# Minibinder variants against a PemK-like protein

Target, PemK-like protein: MKGKIILLPFPFTDLTSTKRRPALVLLERPHDVVVAFISSKITKSKELYQILIDKSDTDFPTTGLKISSSIYLDKIATINKNLITGELCQITKALKRKINKRIKKIYHL

Starting minibinder: NHYSKRNLRKIKQFEKNLKIMEKKAKKDPKNKRIVKIYKRYLKEFKKAAKKGDEKGIRIWSSLLAIFYNEVLA

Here is the predicted structure of the unmutated complex.
Amino acid sequence: MKGKIILLPFPFTDLTSTKRRPALVLLERPHDVVVAFISSKITKSKELYQILIDKSDTDFPTTGLKISSSIYLDKIATINKNLITGELCQITKALKRKINKRIKKIYHL
Amino acid sequence: NHYSKRNLRKIKQFEKNLKIMEKKAKKDPKNKRIVKIYKRYLKEFKKAAKKGDEKGIRIWSSLLAIFYNEVLA
């Protein structure tokens, strides 16, 4: 599952209806995945922590996303696999390289 | 009232996160509903933790993380 964009329940209401939120799988464990959350809320104030997936990018259609979105590399969570409701794509090699380069910069100790 | 040390640490973190979410919800009414549901799920986490429901503990903690990230976007 590493490098896949998956869908998680968006708990919009008291379990009566849910929308699904995309997340990038960074790491797979036996019962969980570690993810970075993806959101269409794009801000410039945290550009270092965001990887923009822009609608104008030539590889945007391969993502399965509907609108321009950012991967938030500072918004990490461990999520039980039972909550995964779908799968959009495997990210491209170009996007992997961009993300890996940024991860090294962000998590330098 | 007798949580494991691990689950007690999780509850303390979830309650700390709730305070942050409540602060943001004062500025944005759409987050008030998310906070209300988060509080309900935290009660369910505590119930699962008390009875040793390991499946419930994992599911509720995952949902709590998803809700927190939605407010903190």

All complexes were modelled and all binding outcomes predicted from them; nothing was measured.

## 1. R58K and L72M

The R58K/L72M variant was assessed, and the predicted verdict was detrimental. On helix 3 of the starting binder, Arg58 grazed target Asn80, and Leu72 had a backbone hydrogen bond with target Lys75. The variant could not be placed reliably, so its contacts offered no explanation. The start remained the parent sequence.

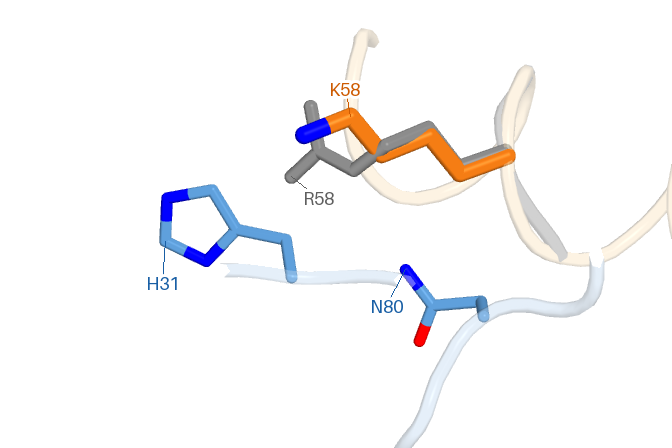
R58K overlaid on the parent's pose near target His31 and Asn80, with the old side chain gray, the new one orange and target residues blue. Each close-up shows one of several predicted models, with close polar atoms joined by dashes; only those that persist from model to model count as bonds in the text.

## 2. R40A and L72E

R40A with L72E, compared with the parent sequence, was predicted to reduce affinity. Binder Arg40, on helix 2, had no lasting target contact, while binder Leu72 lay by target Lys75. The mutations made the binder more negative, but no dependable pose emerged to show which mattered. Both were dropped.

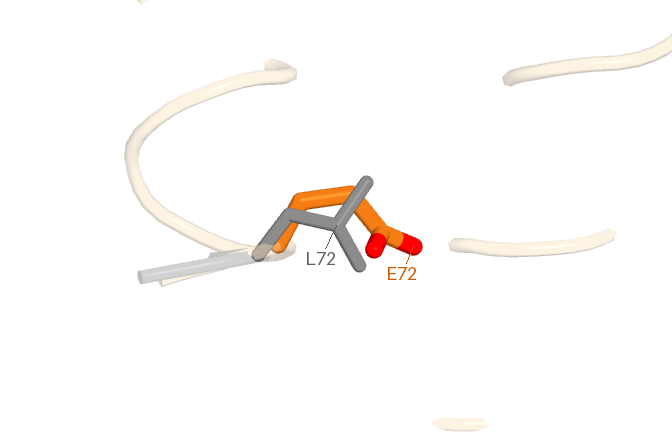
L72E, with no target residue near enough to be drawn.

## 3. R33Y and E70D

The computed effect of R33Y with E70D was strongly unfavorable for binding. Binder Arg33 had only brushed target Phe12 and Thr13, whereas binder Glu70 lay against target Phe10 and formed a salt bridge with target Arg21. Aspartate keeps the charge but is one carbon shorter, so it may have fallen short of the arginine. With paired mutations and no reliable pose, that remained an inference. Neither was kept.

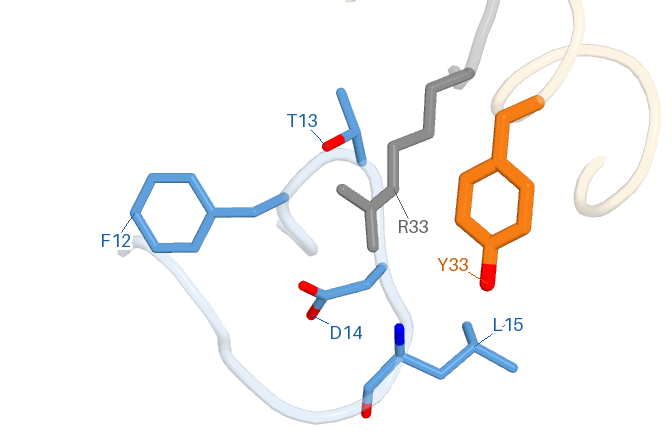
R33Y beside target Phe12, Thr13, Asp14 and Leu15.

## 4. R58Q and S62N

In the R58Q/S62N variant, predicted recognition of the target was far poorer than in the parent sequence. Binder Arg58 was peripheral, but binder Ser62 sat against target Ile79 and Leu83 and hydrogen-bonded to the backbone of target Asn80. Asparagine may have been too large for that spot, although the complex was too uncertain to confirm it. The pair was set aside.

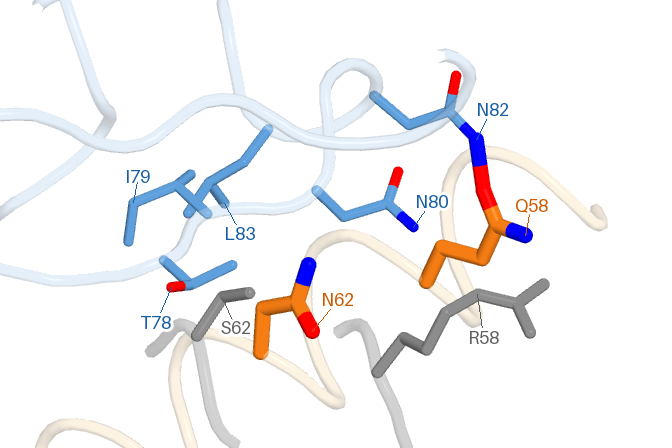
S62N and R58Q near target Thr78, Ile79, Asn80, Asn82 and Leu83.

## 5. F67L

Per the model, binding after F67L moved neither up nor down appreciably. Leucine at this helix 3 position rested on target Pro11, as phenylalanine had, suggesting that the contact did not need an aromatic ring. The parent sequence retained Phe67.

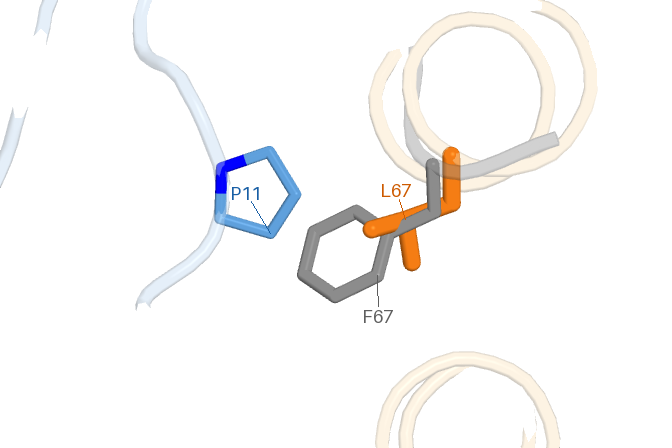
F67L next to target Pro11.

## 6. F67A and L72M

As a result of F67A and L72M, predicted affinity increased greatly, and this variant became the parent sequence. Binder Ala67 still met target Pro11, and Ile37 on binder helix 2 now reached that proline too. Binder Met72 only skimmed target Lys75, without the earlier backbone hydrogen bond.

A small residue at 67 plausibly let both helices settle around the target loop. L72M had also appeared in the unfavorable variant 1, but neither mutation was tested alone, so the gain belonged to the pair.

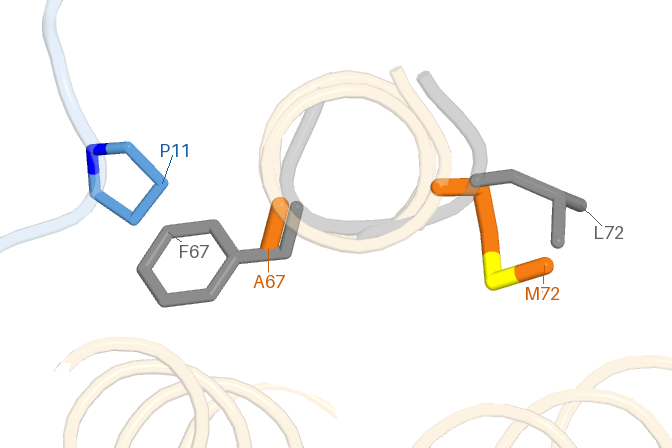
F67A and L72M, shown with target Pro11.

## 7. E70Q

The E70Q variant was evaluated, and the prediction came back detrimental. Binder Gln70 stayed against target Phe10 but lost target Pro11, and the salt bridge to target Arg21 became a hydrogen bond. Binder Ile59 picked up target Leu83. Since glutamine nearly matches glutamate in size, the missing charge was the likely cost, and Glu70 stayed.

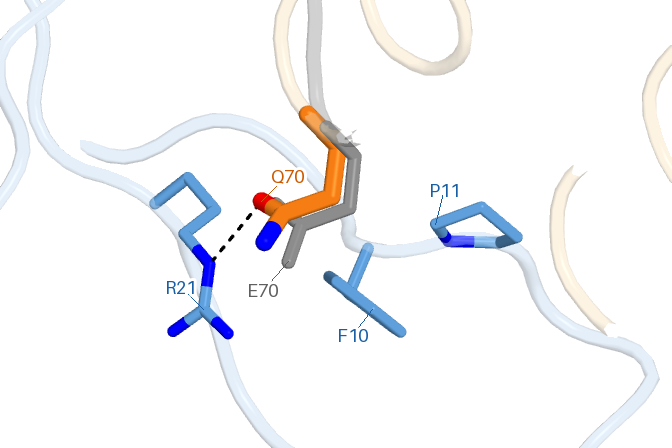
E70Q among target Phe10, Pro11 and Arg21.

## 8. I66L and A67L

Relative to the parent sequence, I66L with A67L was predicted to reduce affinity sharply. Binder Leu66 kept isoleucine's target partners: Leu8, Pro9, Pro11, Phe37 and Ile79. Binder Leu67 reached target Phe12 as well as Pro11, but binder Ile34, Ile37 and Glu70 all lost that proline. Bulk at 67 may have held the loop away, though the altered branching at 66 could have contributed. Both mutations were discarded.

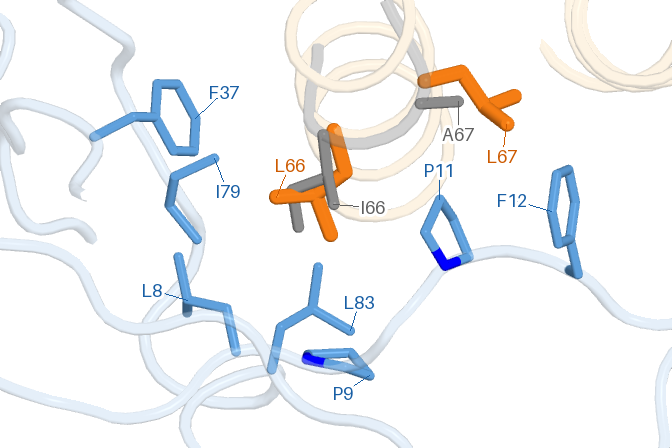
I66L and A67L with target Leu8, Pro9, Pro11, Phe12, Phe37, Ile79 and Leu83.

## 9. L63Y

For L63Y, the modelled effect on binding was roughly neutral. Binder Tyr63 preserved leucine's contact with target Leu83 and added target Pro9. Binder Ile59 and Ser62 gained target Leu83, while Ile59 lost target Asn80. The site seemed to accommodate a ring without benefiting from it, and Leu63 was retained.

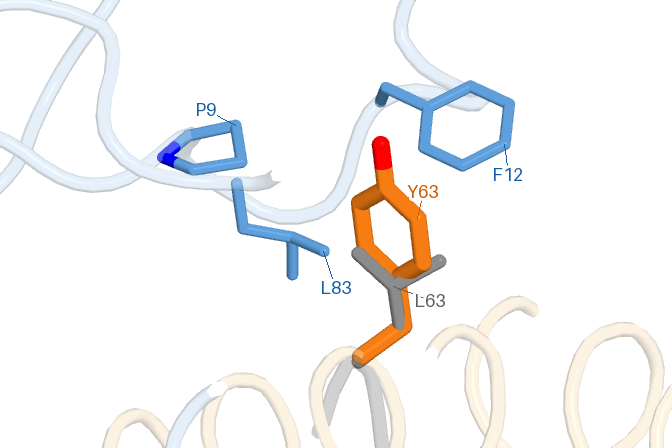
L63Y near target Pro9, Phe12 and Leu83.

## 10. R40H and N69V

In the R40H/N69V variant, computed recognition was poorer than in the parent sequence. Binder His40 gave up arginine's faint contact with target Thr13. Binder Val69 kept target Phe37 and added target Lys75. Elsewhere, binder Ile59 and Ser62 gained target Leu83, but binder Ile66 lost target Leu8. Helix 3 may have shifted, though the contacts did not single out a cause. Neither mutation was carried forward.

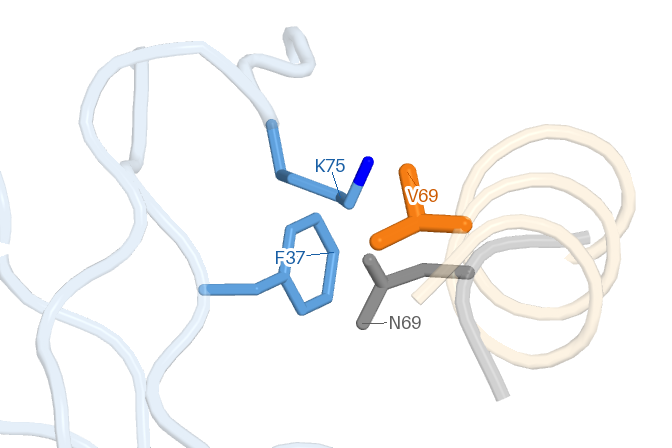
N69V beside target Phe37 and Lys75.

## 11. Y41F and E70W

According to the model, binding after Y41F and E70W moved downward, leaving the parent sequence unchanged. Binder Phe41 engaged target Phe12 more fully than tyrosine had. Binder Trp70 lay against target Phe10 and Arg21, with a backbone hydrogen bond to the latter but no salt bridge. Binder Ile34 switched from target Pro11 to Phe10, and binder Ile37 lost target Phe12 and Thr13. The aromatic packing apparently did not repay these losses.

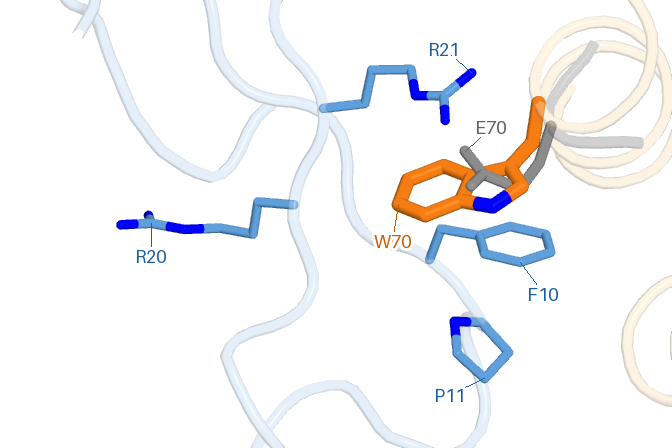
E70W with target Phe10, Pro11, Arg20 and Arg21.

## 12. I34W and E70N

With I34W and E70N, expected affinity decreased steeply, and the pair was rejected. In the parent sequence, Ile34 and Glu70 both touched target Pro11, and Glu70 paired with target Arg21. No trustworthy pose was obtained for the variant. Tryptophan may have crowded the loop, and asparagine lacks both the charge and the reach of glutamate.

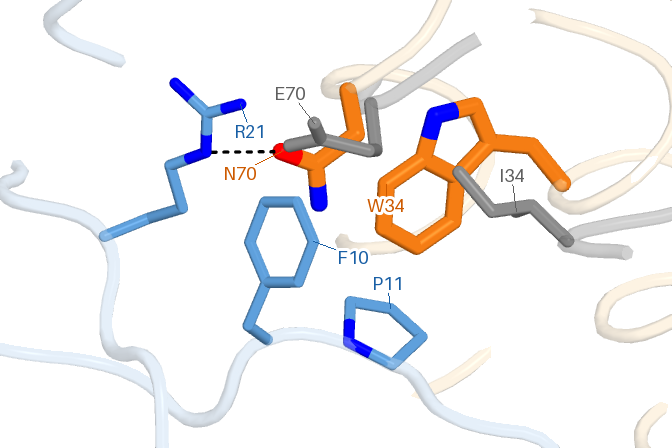
E70N and I34W near target Phe10, Pro11 and Arg21.

## 13. I37T

The I37T variant was assessed as inconsequential for predicted binding. Binder Thr37 held on to target Pro11 and Phe12 but no longer reached target Thr13. Threonine is beta-branched like isoleucine and perhaps preserved the packing that mattered. Ile37 remained in the parent sequence.

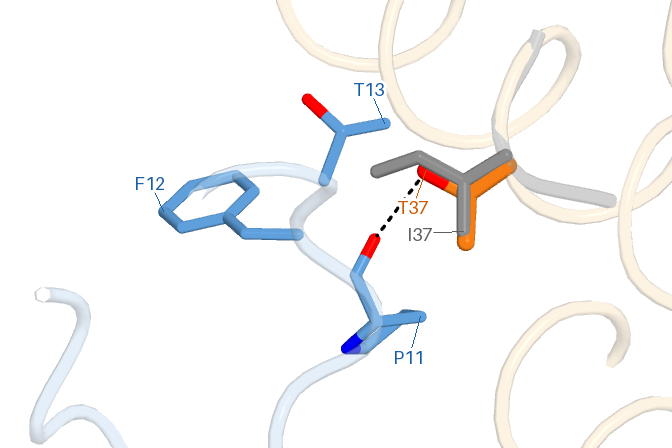
I37T alongside target Pro11, Phe12 and Thr13.

## 14. A73Q

A73Q, compared with the parent sequence, was predicted to enhance affinity. At the binder's C-terminus, Ala73 had made only glancing contact with target Ser39, Lys41 and Lys75. Gln73 formed a hydrogen bond to Ser39 and a backbone hydrogen bond with Lys41, probably anchoring a loosely held end. The mutation was carried forward.

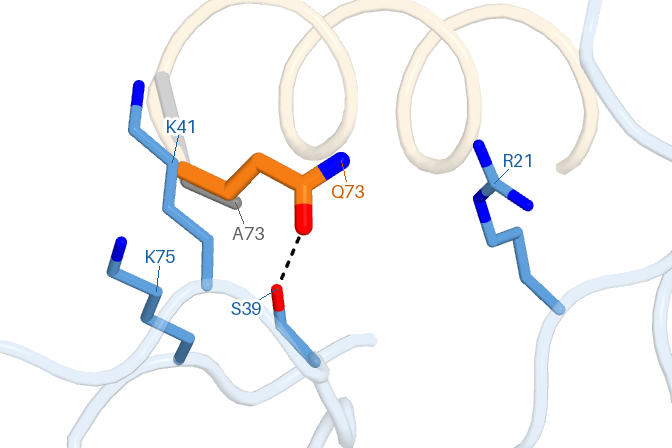
A73Q near target Arg21, Ser39, Lys41 and Lys75.

## 15. N69A

The predicted effect of N69A was unfavorable for binding. Binder Ala69 touched target Phe37 just as Asn69 had, so the contacts did not explain the decline. Alanine may simply have covered less of the ring. Asn69 was kept.

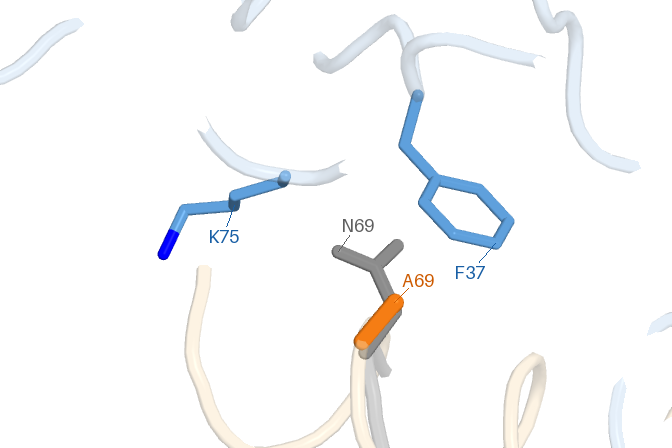
N69A next to target Phe37 and Lys75.

## 16. K10E and Q73I

In the K10E/Q73I variant, modelled recognition improved over the parent sequence, and both mutations were adopted. Binder Ile73 lost the hydrogen bond to target Ser39, kept the backbone bond with target Lys41, and nestled against target Ser39, Lys41, Tyr72 and Lys75. A tyrosine ring and the carbon stems of lysines can offer a good surface for a nonpolar side chain.

Binder position 10, on helix 1, had no persistent target contact with either residue. That made Q73I the likelier contributor, though a longer-range charge effect from K10E could not be excluded.

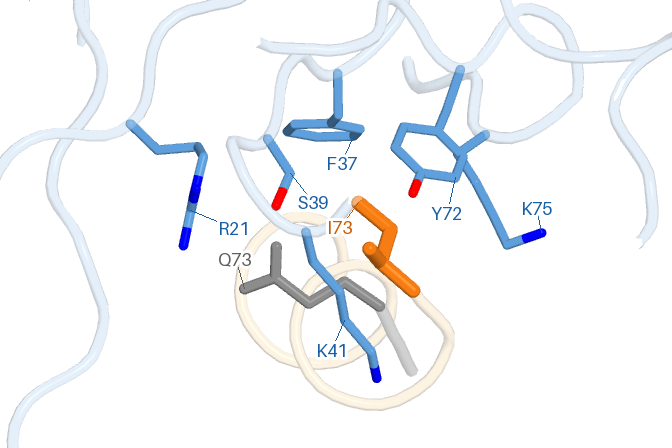
Q73I among target Arg21, Phe37, Ser39, Lys41, Tyr72 and Lys75.

## Final design and target preferences

The best design was variant 16, which carried K10E, F67A, L72M and A73I relative to the start and was predicted to bind far better.

Final sequence: NHYSKRNLREIKQFEKNLKIMEKKAKKDPKNKRIVKIYKRYLKEFKKAAKKGDEKGIRIWSSLLAIAYNEVMI

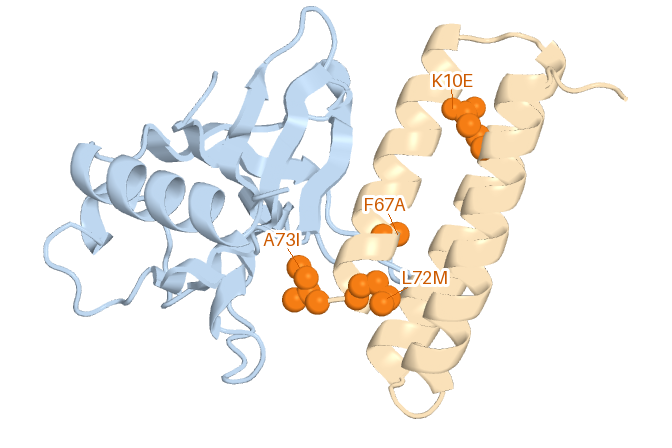
The whole final complex, with the target pale blue, the binder pale orange and side chains that differ from the start as orange spheres.

The predictions favored a largely nonpolar face on binder helix 3. Ile66 sat at its center against target Leu8, Phe37 and Ile79, while binder Ile59 and Leu63 covered target Leu83. Around target Pro11, they favored a small Ala67, introduced together with Met72, which appeared to leave room for binder Ile34 and Ile37. Threonine at binder position 37 and tyrosine at 63 were tolerated.

Among the binder's polar residues, the clearest preference was for Glu70, with the charge and length to pair with target Arg21. Asn69 was preferred to alanine against target Phe37, and Ser62 supplied a compact hydrogen bond to the backbone of target Asn80. At binder position 73, the predictions favored a residue large enough to engage the patch around target Ser39 and Lys41, with isoleucine in the best design.

The changes to avoid were neutralizing binder Glu70 and trimming Asn69 to alanine. On the weaker evidence of paired mutations, the predictions also disfavored a shorter acid at binder position 70 and added bulk at 34, 62 or 67.